The binder covers a largely hydrophobic surface of a CN hydrolase domain-containing protein from Rotaria sp. Silwood1. This surface includes a strand near each end of the target sequence shown, along with the strands and loops between them. The binder, a 66-residue minibinder, pairs a strand of its own with each of those two outer strands. Nothing here was measured: every structure and outcome comes from computational prediction.

Target sequence: MNVSLHVGVMICYDREQPESARILMLQGAELILIPNACFLDPIRLAELQVRAFENALVTAMVNYPTPLYNGWSSGYDVDGHLLNTTNNQTGIVMVTFNITRTREYRTTTIFGDAFRRPQRYGDLIRFKKMLDFKATNFYGRNRLF

Starting binder: DDDDEITVILQPGRPRRDDDGRLRDGPREFIIFQLSNRPNPKRITVDDDDVSGRLYTLHFSDDDDD

## Round 1

How do D4S, in the binder's opening loop, and F60V, in its last strand, fare together?

Result: They give a predicted loss. Both positions keep their backbone hydrogen bonds, but S4 lacks the aspartate's side-chain bond to target T100, and V60 touches target V3 without reaching L5 as phenylalanine does. Either shortened side chain could be responsible.

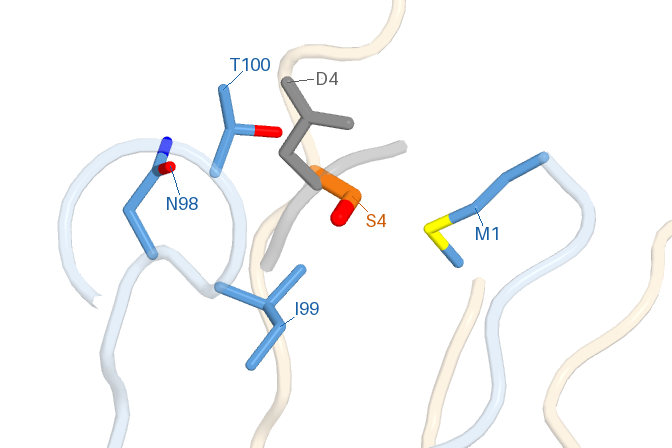
D4S near target N98, I99 and T100, with the old side chain gray, the new one orange and target residues blue. Dashes in these pictures mark polar contacts in a single prediction; the description keeps to bonds found in a majority of the models.

## Round 2

What follows from F30Y, in a central binder strand, with S52F, in a loop?

Result: The pair brings a predicted loss. F30 rests against target L33, P35 and V62, whereas Y30 holds no lasting contact, perhaps because its hydroxyl suits this nonpolar patch poorly. F52 touches target D14 but cannot make serine's hydrogen bonds to D14 and the I11 backbone. The two effects cannot be separated.

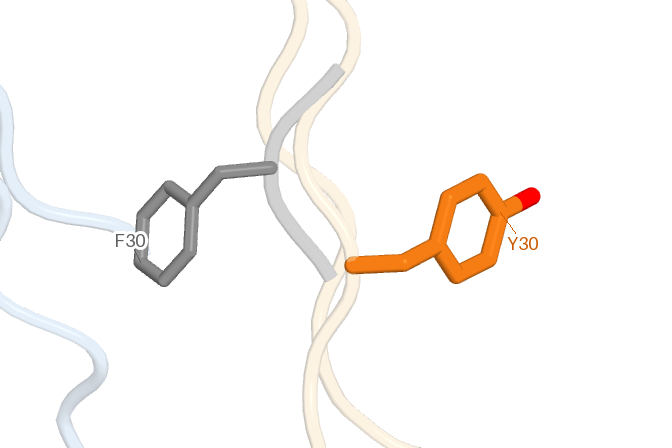
F30Y, with the old binder laid onto the new pose and no target residue close enough to draw.

## Round 3

What does E5L do in the binder's first strand?

Result: A predicted gain makes this the best design so far. Glutamate lies against target T96, and leucine touches both T96 and N98. An uncharged side chain that favors strands probably covers this face better. L5 is carried forward.

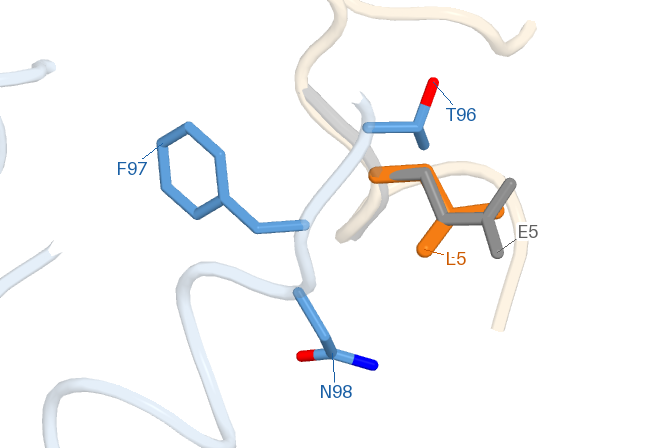
E5L beside target T96, F97 and N98.

## Round 4

How does the binder respond to P12A, just past its first strand?

Result: The prediction is essentially unchanged. Alanine gives up proline's contacts with target V62 and I92, stays against Y64 and G91, and forms a backbone hydrogen bond to G91. That bond may offset the reduced packing. P12 stays.

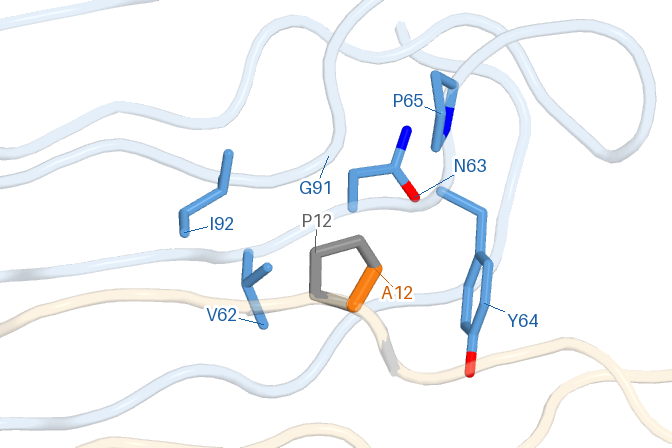
P12A among target V62, Y64, G91 and I92.

## Round 5

What happens with F30L and S52K together?

Result: The predicted loss is large. Of the phenylalanine's partners on the target, L30 retains only L33. K52 still touches target I11, but the hydrogen bonds to I11 and D14 disappear, and no salt bridge to D14 replaces them. As in round 2, binder R28 also loses its hold on target N36 and V62. The original residues seem to fit better, though neither replacement is tested alone.

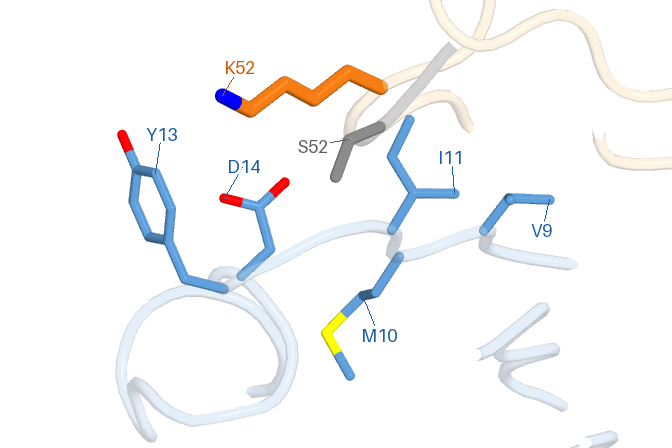
S52K near target I11 and D14.

## Round 6

Does V8I, in the binder's first strand, alter the prediction?

Result: There is no appreciable change. Isoleucine keeps the backbone pairing with target V95 and adds side-chain contacts with L31, V95 and F97. The contacts do not explain why this extra packing brings no benefit. V8 remains.

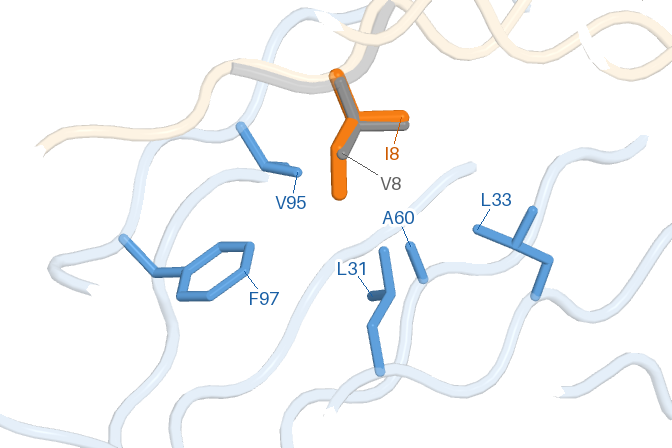
V8I facing target L31, V95 and F97.

## Round 7

What comes of V51L, in a binder loop, with L55K, in the last strand?

Result: The design stays level with the best design so far. Position 51 only grazes the target with either residue. K55 gives up leucine's contacts with target H6, V7 and A29, but reaches L24 and hydrogen-bonds to Q27, plausibly an even trade. Neither replacement is kept.

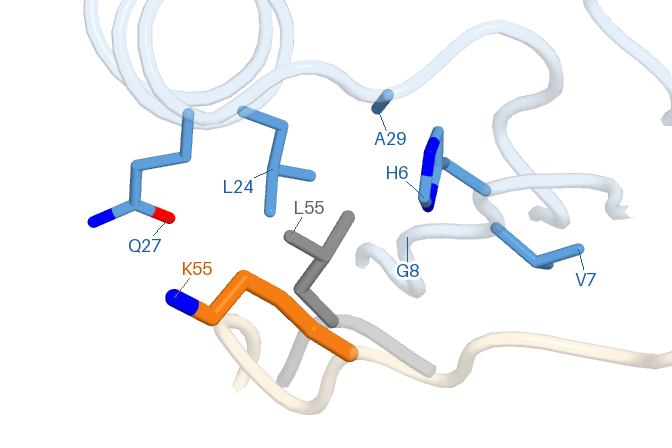
L55K near target H6, V7, L24, Q27 and A29.

## Round 8

How do R24Y and Q34F, on separate binder strands, work out?

Result: A large predicted loss follows. R24 brushes target L68, while Y24 makes no persistent contact. F34 meets target L5 in place of the glutamine's partner, V3. Binder D25 also loses touch with target A37 and Y64, so the bulky rings may disturb the surrounding fit, but it is unclear which matters more.

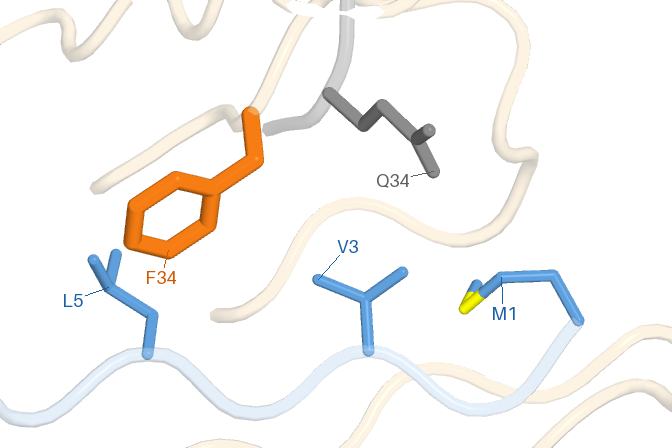
Q34F near target M1, V3 and L5.

## Round 9

What is the effect of removing a binder loop's charge with D49N?

Result: The predicted outcome holds steady. Aspartate only skims target I11 and C12, and asparagine has no consistent partner, suggesting that this charge contributes little. D49 is retained.

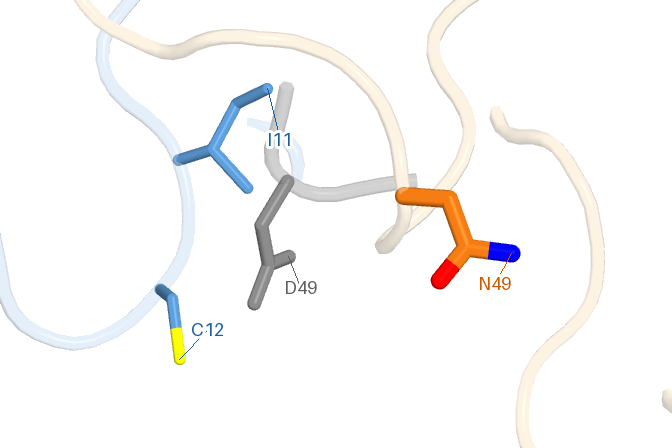
D49N near target I11 and C12.

## Round 10

How does D49V fare alongside L58I, in the binder's last strand?

Result: Together they produce a predicted loss. V49 remains at the fringe, near target I11. I58 preserves leucine's backbone bond to target L5 and its contact with V7, so the contacts offer no clear explanation, and neither replacement can be singled out.

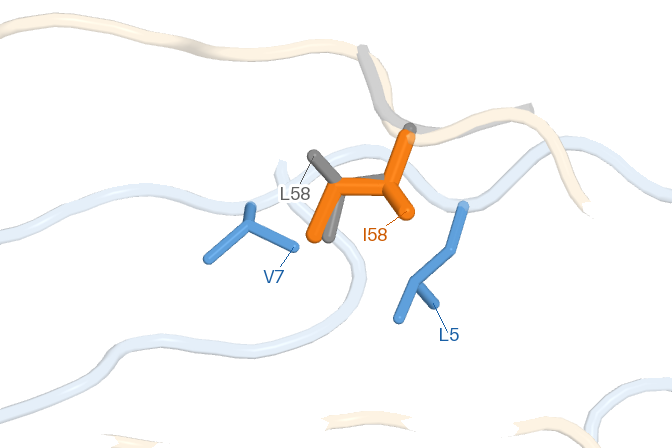
L58I beside target L5 and V7.

## Round 11

What do Q11I, in the binder's first strand, and D25P, in a loop, do together?

Result: They deliver a predicted gain, and this becomes the best design so far. I11 lies against target I92 as glutamine does, but offers it a nonpolar partner. P25 keeps the aspartate's contact with target A37 and drops the one with Y64. Better hydrophobic matching or a stiffer loop could account for the gain. Both replacements are carried forward and share the credit.

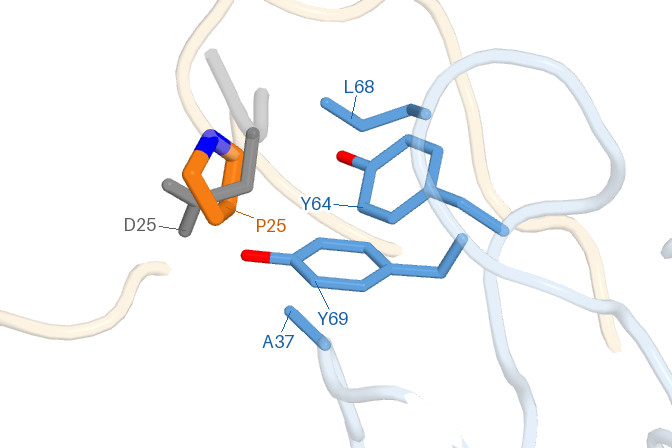
D25P near target A37, Y64, L68 and Y69.

## Round 12

What about R54Q, in the binder's last strand, with S61P just beyond that strand?

Result: Neither gain nor loss is predicted. Position 54 bonds to target V9 through its backbone, which glutamine does equally well. Proline gives up serine's hydrogen bond to target N2, apparently at little cost. The pair is set aside.

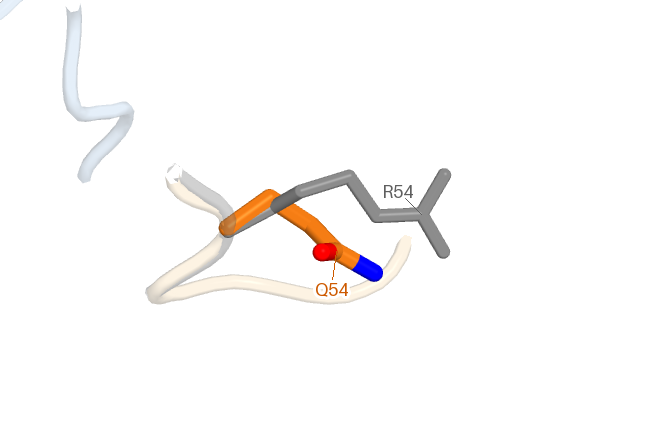
R54Q, with no target residue close enough to draw.

## Round 13

What does L10A do to the binder's first strand?

Result: The prediction hardly moves. Leucine nestles against target A60, V62 and V93. Alanine keeps only the V62 contact and the backbone bond to V93. Binder V8 now touches target L31, which may compensate in part. L10 stays.

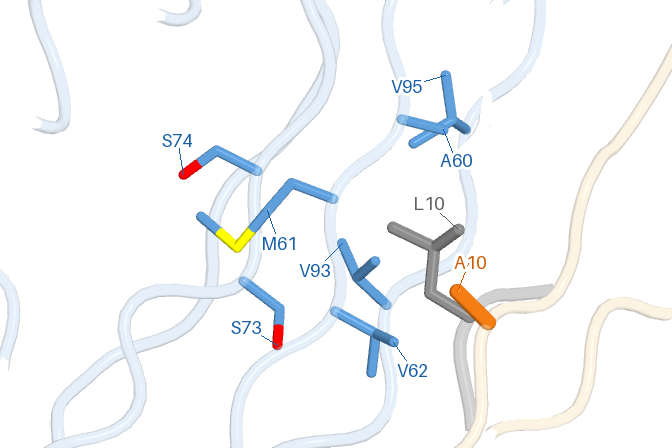
L10A among target A60, V62 and V93.

## Round 14

And if L10A is combined with T7V, on the same binder strand?

Result: Again the predicted outcome is about the same. V7 still touches target M94 and replaces threonine's hydrogen bond to T96 with nonpolar contact, while A10 behaves as before. Since L10A alone is neutral, the threonine hydroxyl appears dispensable. Neither replacement is adopted.

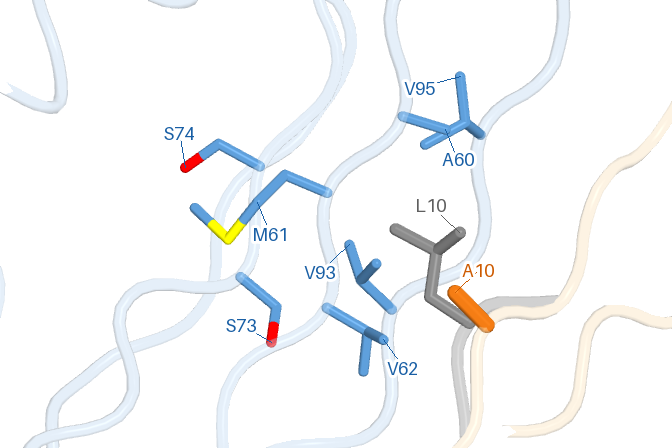
L10A, from the design that also carries T7V, near target A60, V62 and V93.

## Round 15

How does L58T fare in the binder's last strand?

Result: It causes a predicted loss. Threonine keeps the backbone bond to target L5, but its side chain touches L5 instead of V7. It is smaller and more polar than leucine and, like the isoleucine of round 10, branches next to the backbone. Leucine's shape may therefore matter as well as its hydrophobicity.

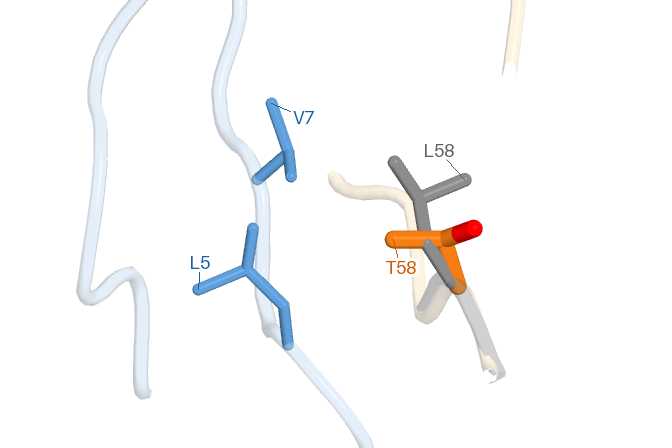
L58T beside target L5 and V7.

## Round 16

What does R54Q do on its own?

Result: It leaves the prediction much as it is. The backbone bond to target V9 persists, and neither side chain engages the target, which probably explains the tolerance. R54 is kept.

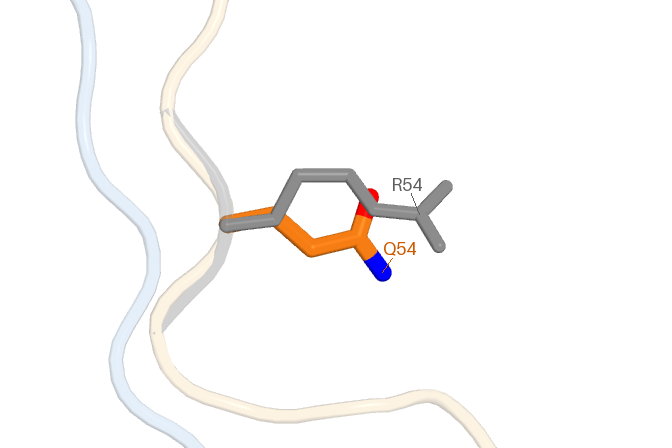
R54Q as a single replacement, with no target residue near enough to draw.

## The final design

The best design overall comes from round 11 and carries E5L, Q11I and D25P. It shows a predicted gain over the start, and its interface is modelled with confidence.

Final binder: DDDDLITVILIPGRPRRDDDGRLRPGPREFIIFQLSNRPNPKRITVDDDDVSGRLYTLHFSDDDDD

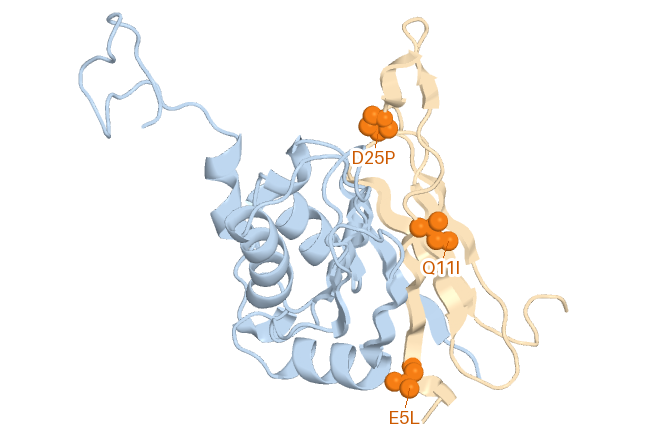
The whole final complex, with the target pale blue, the binder pale orange and side chains that differ from the start as orange spheres.

## What this target wants

The predictions favor a binder that pairs with both outer strands of the site. Binder positions 4, 6, 8 and 10 bond to the backbone of target I99, F97, V95 and V93, while positions 53, 54, 56, 58 and 60 pair with the stretch from V9 back to V3.

Among side chains, they favor leucine at binder position 5, over target T96 and N98, and leucine at 58, against target V7. Isoleucine at 11, beside target I92, and proline at 25, beside A37, are favored as a pair.

On evidence from paired replacements only, the predictions also favor keeping binder F30 against target L33, P35 and V62, and a small hydrogen-bonding serine at 52, by target I11 and D14. The same caution applies to keeping binder D4 by target T100 and F60 over target V3 and L5.

Binder positions 7, 8, 10, 12, 51, 54, 55 and 61 tolerate the replacements tried, and 49 accepts asparagine, so an added or missing contact need not shift the outcome. The predictions argue against threonine at 58, against replacing F30 and S52 together, and against aromatic rings at both 24 and 34.